# Minibinder variants against a DUF2383 domain-containing protein

The target is a DUF2383 domain-containing protein from *Reichenbachiella*.

Target sequence: MKKLNIKIKQLISELKLAEILYRKTSIRVTDQPVKDQLATLADNKVKFMMSIVNQFDVKMEELMYEVSDTIRPDWEKLEIKMDHLLLQGWEKDILDNCIAREKNLLSAYKELSQDAIYDDFMTELFTSQLSETYDFINELEETKAIYLSIFSL

Starting binder sequence: MSAKEKKAERKAILRFLLDSFKQAAKDFKEYLKENGDGAEEAKKEFKKFAKQWLKDFRELQELFRELNKEDAAKE

Structure prediction before any mutation:
Amino acid sequence: MKKLNIKIKQLISELKLAEILYRKTSIRVTDQPVKDQLATLADNKVKFMMSIVNQFDVKMEELMYEVSDTIRPDWEKLEIKMDHLLLQGWEKDILDNCIAREKNLLSAYKELSQDAIYDDFMTELFTSQLSETYDFINELEETKAIYLSIFSL
Amino acid sequence: MSAKEKKAERKAILRFLLDSFKQAAKDFKEYLKENGDGAEEAKKEFKKFAKQWLKDFRELQELFRELNKEDAAKE
Repeated sequence: MKKLNIKIKQLISELKLAEILYRKTSIRVTDQPVKDQLATLADNKVKFMMSIVNQFDVKMEELMYEVSDTIRPDWEKLEIKMDHLLLQGWEKDILDNCIAREKNLLSAYKELSQDAIYDDFMTELFTSQLSETYDFINELEETKAIYLSIFSL
Repeated sequence: MSAKEKKAERKAILRFLLDSFKQAAKDFKEYLKENGDGAEEAKKEFKKFAKQWLKDFRELQELFRELNKEDAAKE
């Protein structure tokens, strides 16, 4: 069993924050394709967290309690900002915030996938999640491009 | 065909579809300029089309993502 370190805890915290944001935004967005896209992203963040945590000698519930307490200030600030954007009906700006969050995760995965302290299995896991994160960003950018085309009407 | 080549082809297909939608939206905007006073029903129908198109495009994105993952796993 691998020992949990601060960088992994920070990644899990960022994944949990993203999951909460995408889930809560998905509930409030009325456009069904965007709603579904965000719900899928939220589900994928849970899968990413589970795959990482399963490699360490920790209980998921205990880690999630610790992580949730750590991210509460960031989550409350982000939720207020997202509520403001949703009230104004600015789906483009909502998508921009999601893209920005995915890009932060991308940077974290790039650093972890190149770190020599992780074995081949962990490095392959981080590289796989990095690759999927690139795909998520591209899909969000394509959705944004479609919305920009529609709004110009 | 390699997994890399298949992924590139799927990306090109998605790019072509997205560009085609952008052109359709641009053409419709020009139609609205030419027919402004009688165009409200046409605008309603185009928005309905755009919502369905986005849904179908999203389904294709998800399908291609899964196919890319399957192809990469075989290599």

All structures and binding outcomes described here are computed predictions rather than measurements.

## E62H

The binder's E62, on helix 2, only grazes the target's T40. With E62H, predicted binding comes out weaker than for the starting design. The variant cannot be placed reliably on the target, and the original light contact does not explain the loss.

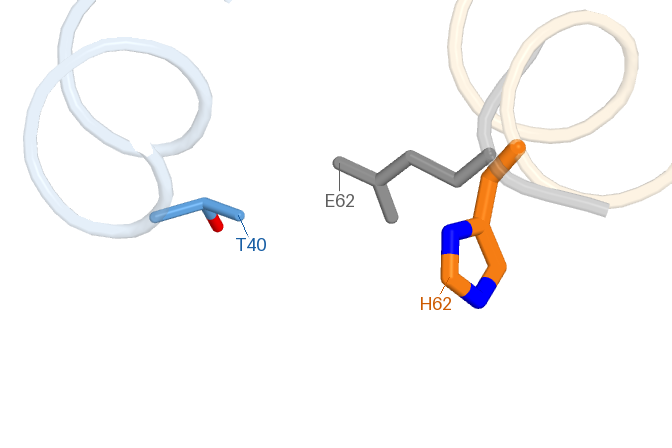
E62H beside the target's T40, with the old side chain in gray, the new one in orange and the target residue in blue. Only one of the repeated predictions is pictured each time, with dashes for its possible hydrogen bonds; the discussion ignores those that don't recur across predictions.

## K22T

On binder helix 1, K22 brushes the target's A145 and S149. When K22T is introduced, the modelled complex is about as tight as before. Threonine keeps a faint contact with S149, suggesting that one marginal side chain has replaced another. The edit is not kept.

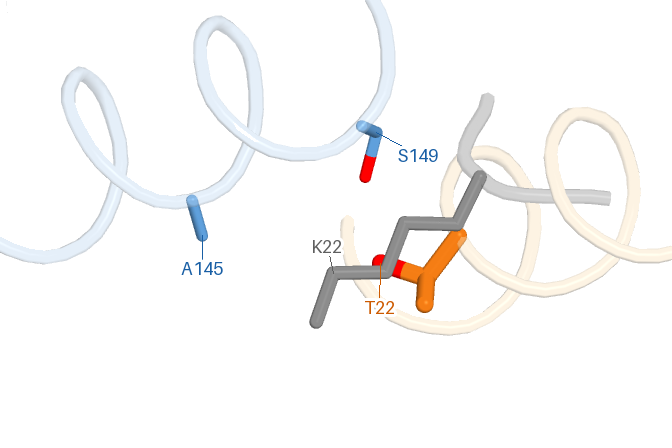
K22T with the target's A145 and S149.

## Q61N

Q61, on binder helix 2, rests against the target's E139 and hydrogen-bonds to its E142. The predicted verdict on Q61N is that binding worsens. No dependable pose emerges, but asparagine is one methylene shorter, so its amide may fall short of E142.

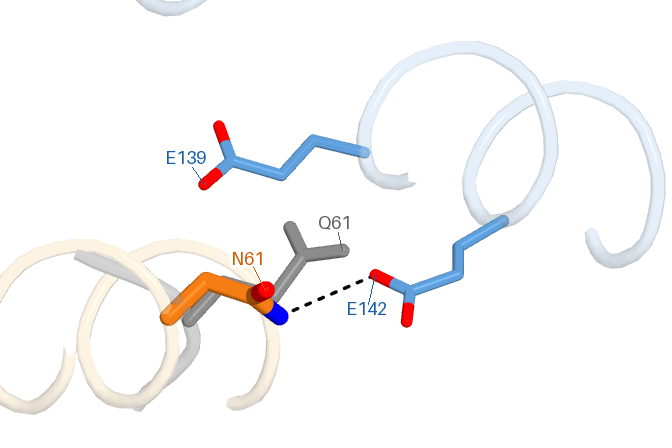
Q61N with the target's E139 and E142.

## Q61I

This edit puts a branched hydrocarbon in place of the same glutamine, next to the target's E139 and E142. After Q61I, predicted binding deteriorates relative to the starting design. The pose is again uncertain, though an isoleucine side chain cannot donate a hydrogen bond and probably suits these carboxylates poorly.

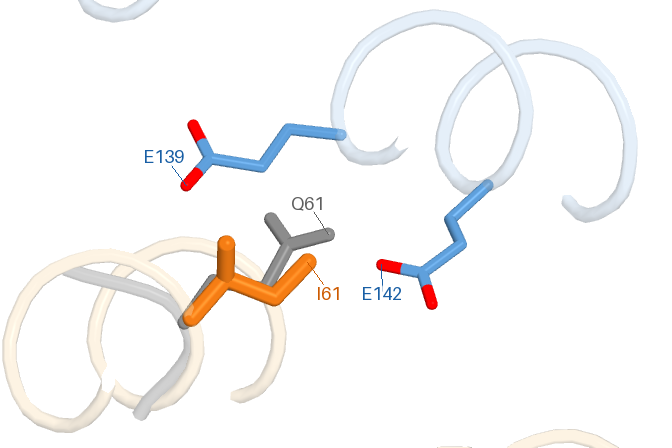
Q61I laid onto the earlier design's pose, with the target's E139 and E142.

## K22L

Here leucine replaces the binder's K22, which skims the target's A145 and S149. The calculations indicate that K22L favors complex formation, and this variant becomes the best design so far.

L22 settles against A145. Elsewhere, the binder's K51 gains a salt bridge to the target's D31, and the binder's K29 trades a hydrogen bond to the backbone of target S152 for packing against L153. The binder's A25 loses contact with S149. Since threonine made little difference, the gain probably comes from leucine's longer hydrophobic reach rather than from removing the charge.

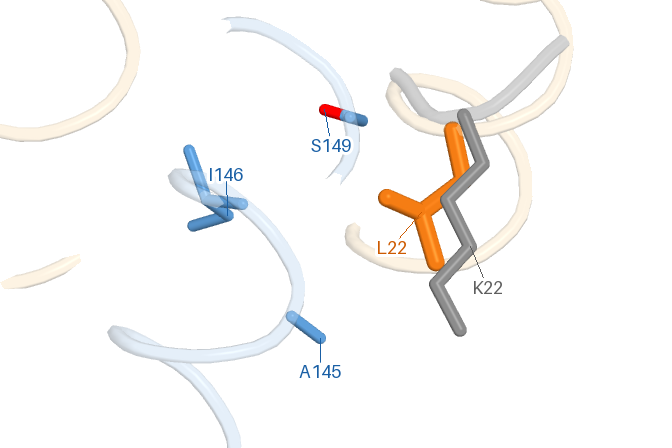
K22L with the target's A145, I146 and S149.

## A50G

The methyl group of A50, on binder helix 2, sits against the target's I150. With A50G, predicted binding comes out stronger than for the best design so far, and the edit is carried forward with K22L.

G50 hardly reaches I150, while the binder's K43 gains a contact with the target's L153. Glycine usually costs helix stability, and the local contacts do not explain the improvement. Removing the methyl may let the helix seat a little differently.

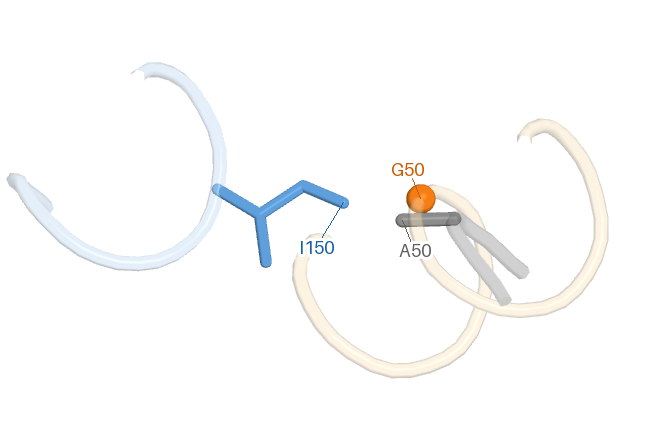
A50G with the target's I150.

## Q61N alongside L22 and G50

In the updated binder, Q61 still lies against the target's E139 and hydrogen-bonds to E142. When Q61N is introduced here, the modelled complex is far weaker. N61 only brushes the two glutamates, and new packing of the binder's R58 against E139 does not compensate. This supports the idea that the amide needs glutamine's full reach.

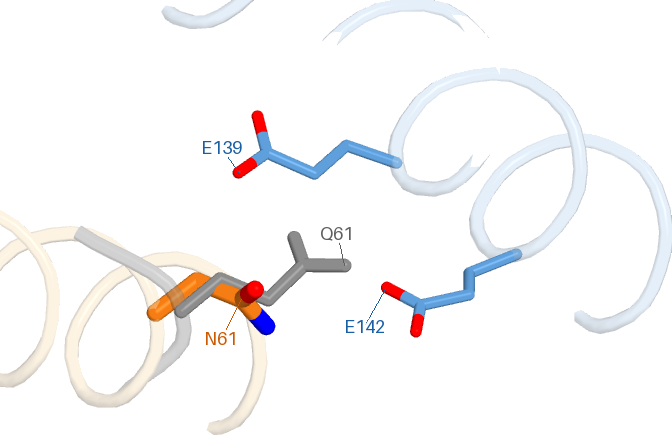
Q61N and the target glutamates E139 and E142.

## F57S

The ring of F57, on binder helix 2, covers the target's E142 and I146. For F57S, the computed verdict is poorer binding than the best design so far. Serine retains only a glancing contact with E142, and the binder's W53 also loses I146, although its K7 gains a hydrogen bond to the target's S131. Uncovering the hydrophobic I146 is the likely cost.

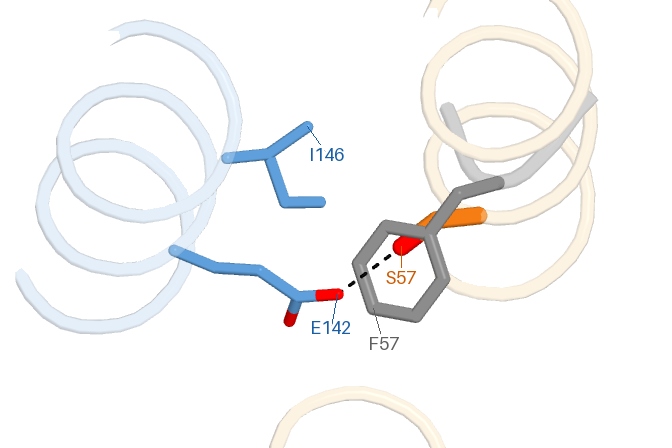
F57S with the target's E142 and I146.

## R65S

Farther along binder helix 2, R65 leans on the target's F136 and forms a salt bridge with E139. Predicted binding deteriorates sharply after R65S. Serine scarcely reaches E139, the binder's R58 loses its own salt bridge to that glutamate, and the binder's L32 comes away from the target's L153. Arginine's length and positive charge together appear to anchor this end of the interface.

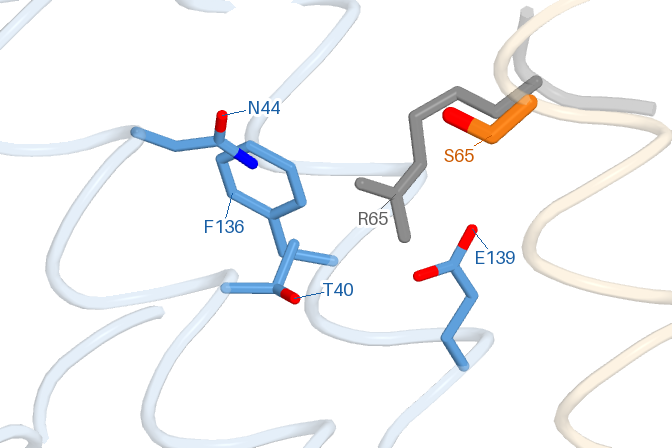
R65S with the target's T40, N44, F136 and E139.

## F46G

F46, on binder helix 2, presses against L153, the target's last residue. The calculations indicate that F46G disfavors complex formation. Glycine leaves almost no contact with L153, while the binder's K29 picks up packing against the target's S152. That is probably a poor exchange for a large nonpolar surface beside a leucine.

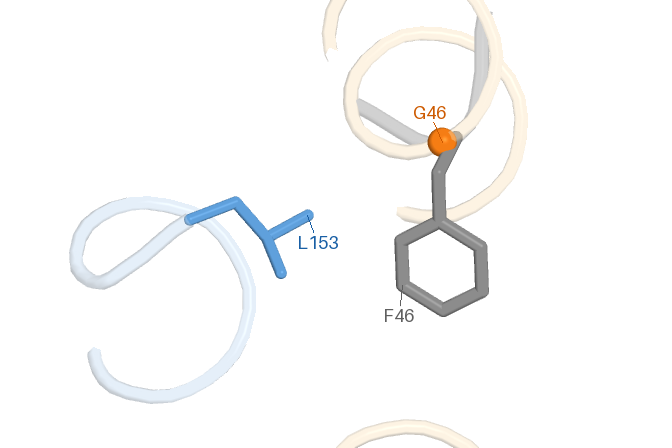
F46G with the target's L153.

## F46N

This variant swaps the binder's F46 ring, which lies against the target's L153, for a small polar amide. With F46N, predicted binding comes out far weaker than for the best design so far. There is no trustworthy pose to inspect. Both edits at this position remove hydrophobic bulk, and asparagine may add the cost of placing a polar group in nonpolar surroundings.

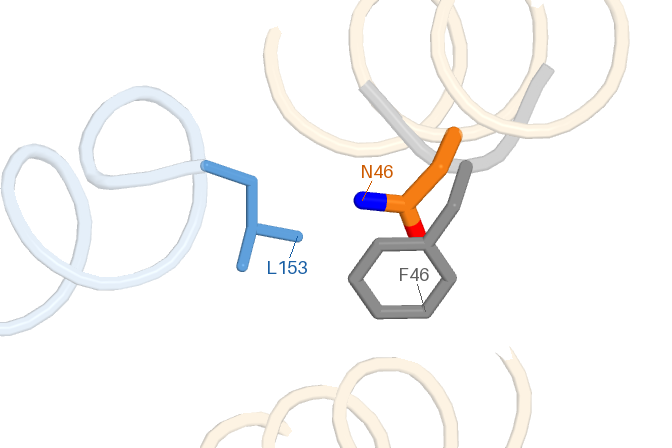
F46N with the target's L153.

## W53F

W53, on binder helix 2, contacts the target's I146. When W53F is introduced, the modelled complex is tighter, and the edit joins K22L and A50G in the best design so far.

F53 keeps the I146 contact, while the binder's F21 and L32 lose their contacts with the target's I150 and L153, respectively. These changes do not account for the gain. The smaller ring may simply fit more comfortably among the side chains surrounding I146.

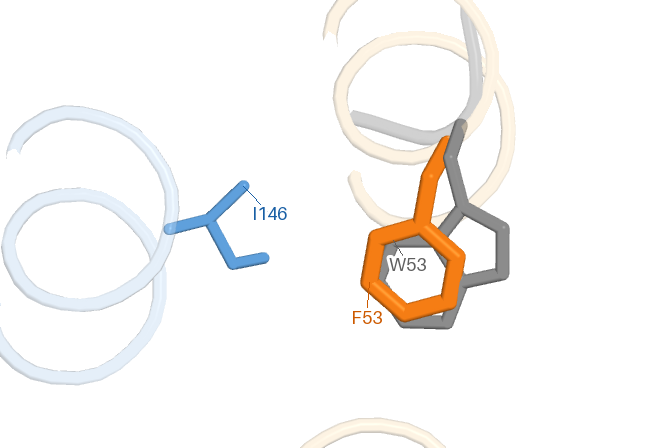
W53F with the target's I146.

## F57Y

This edit adds a hydroxyl to the binder's F57, whose ring lies across the target's E142 and I146. The predicted verdict on F57Y is that binding worsens, so phenylalanine stays.

Y57 keeps both contacts and adds a hydrogen bond to E142, and the binder's L54 reaches the target's T143. However, the binder's K7 loses its salt bridge to target D135, and its K43 leaves target L153. The new hydrogen bond may not repay those losses and the cost of stripping water from the hydroxyl.

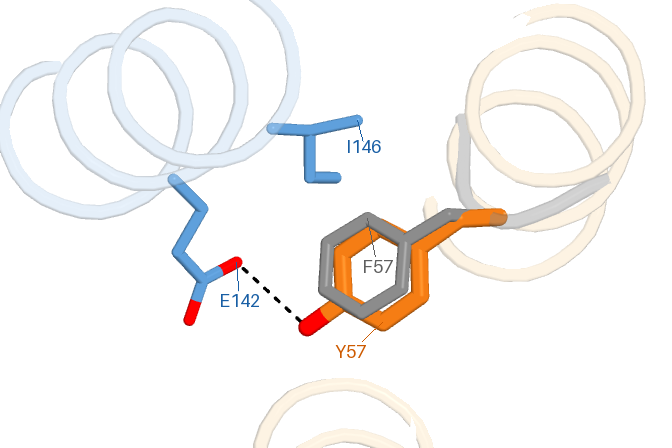
F57Y with the target's E142 and I146.

## R65L

The binder's R65 now lies against both F136 and E139 of the target, still forming a salt bridge with the latter. After R65L, computed binding deteriorates greatly. Leucine makes only a marginal contact with E139 and does not retain the F136 packing. Taken with the serine variant, this suggests that neither a small polar group nor hydrophobic bulk substitutes for a long cationic side chain.

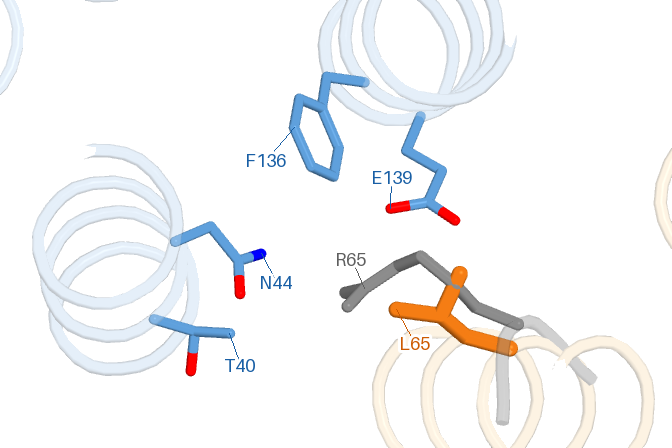
R65L with the target's T40, N44, F136 and E139.

## K29T

K29, on binder helix 1, hydrogen-bonds to the target's S152 and rests against L153. The calculations indicate that K29T is roughly neutral toward complex formation, and the edit is not kept. Threonine gives up the hydrogen bond and only skims L153, so the lysine's contacts probably contribute little.

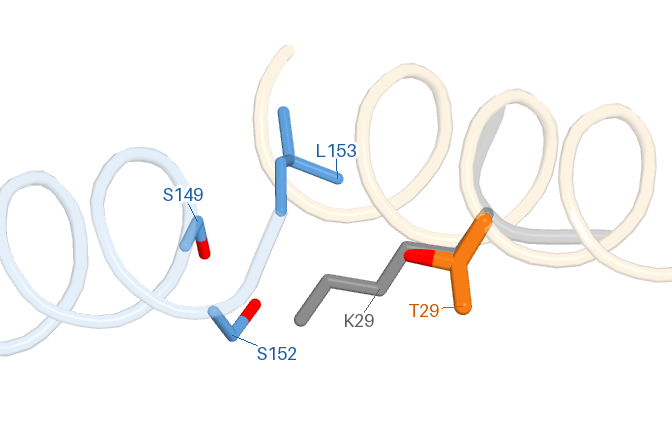
K29T with the target's S149, S152 and L153.

## F21Y

F21, on binder helix 1, sits against the target's I146. With F21Y, predicted binding comes out about equal to the best design so far, which therefore keeps F21.

Y21 holds on to I146 and adds packing and a hydrogen bond with the target's S149. The binder's K43 hydrogen-bonds to the backbone of target L153, and its K51 and L54 reach target I150. The added contacts bring no clear benefit, perhaps because desolvation offsets them.

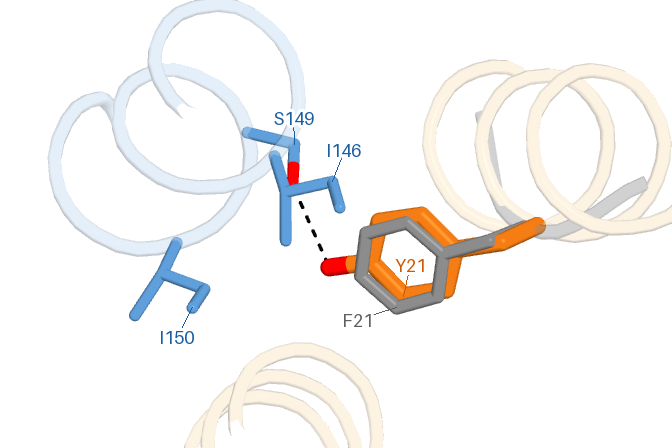
F21Y with the target's I146, S149 and I150.

## The final design: K22L, A50G and W53F

The best design overall carries K22L, A50G and W53F, and is predicted to bind far better than the starting design.

Final binder sequence: MSAKEKKAERKAILRFLLDSFLQAAKDFKEYLKENGDGAEEAKKEFKKFGKQFLKDFRELQELFRELNKEDAAKE

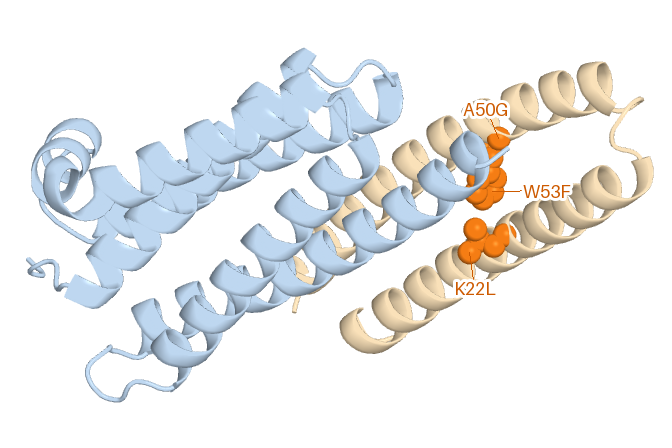
The whole final complex, with the target in pale blue, the binder in pale orange and the side chains that differ from the start as orange spheres.

## What this target wants from a binder

The predictions favor a nonpolar face around the target's A145, I146 and L153. The binder's L18, F21, F53, L54 and F57 surround I146, its L22 meets A145, and its F28 and F46 meet L153. Leucine is preferred to lysine or threonine at binder position 22, phenylalanine to tryptophan at 53, and, for less clear reasons, glycine to alanine at 50.

Opposite the target's acidic residues, the models favor long polar or cationic side chains. The binder's Q61 hydrogen-bonds to target E142, and its R58 and R65 pair with target E139. Binder K7 and K69 form salt bridges with target D135 and E132, though no edit tests positions 7, 58 or 69 directly.

The predictions argue against shortening Q61 or making it nonpolar, replacing R65 with a shorter neutral residue, removing the ring of F46 or F57, and placing tyrosine at 57 or histidine at 62. The binder tolerates threonine at 29 and tyrosine at 21. Neither tyrosine variant improves predicted binding despite its new hydrogen bond, so fit and reach appear to matter more here than adding polar contacts.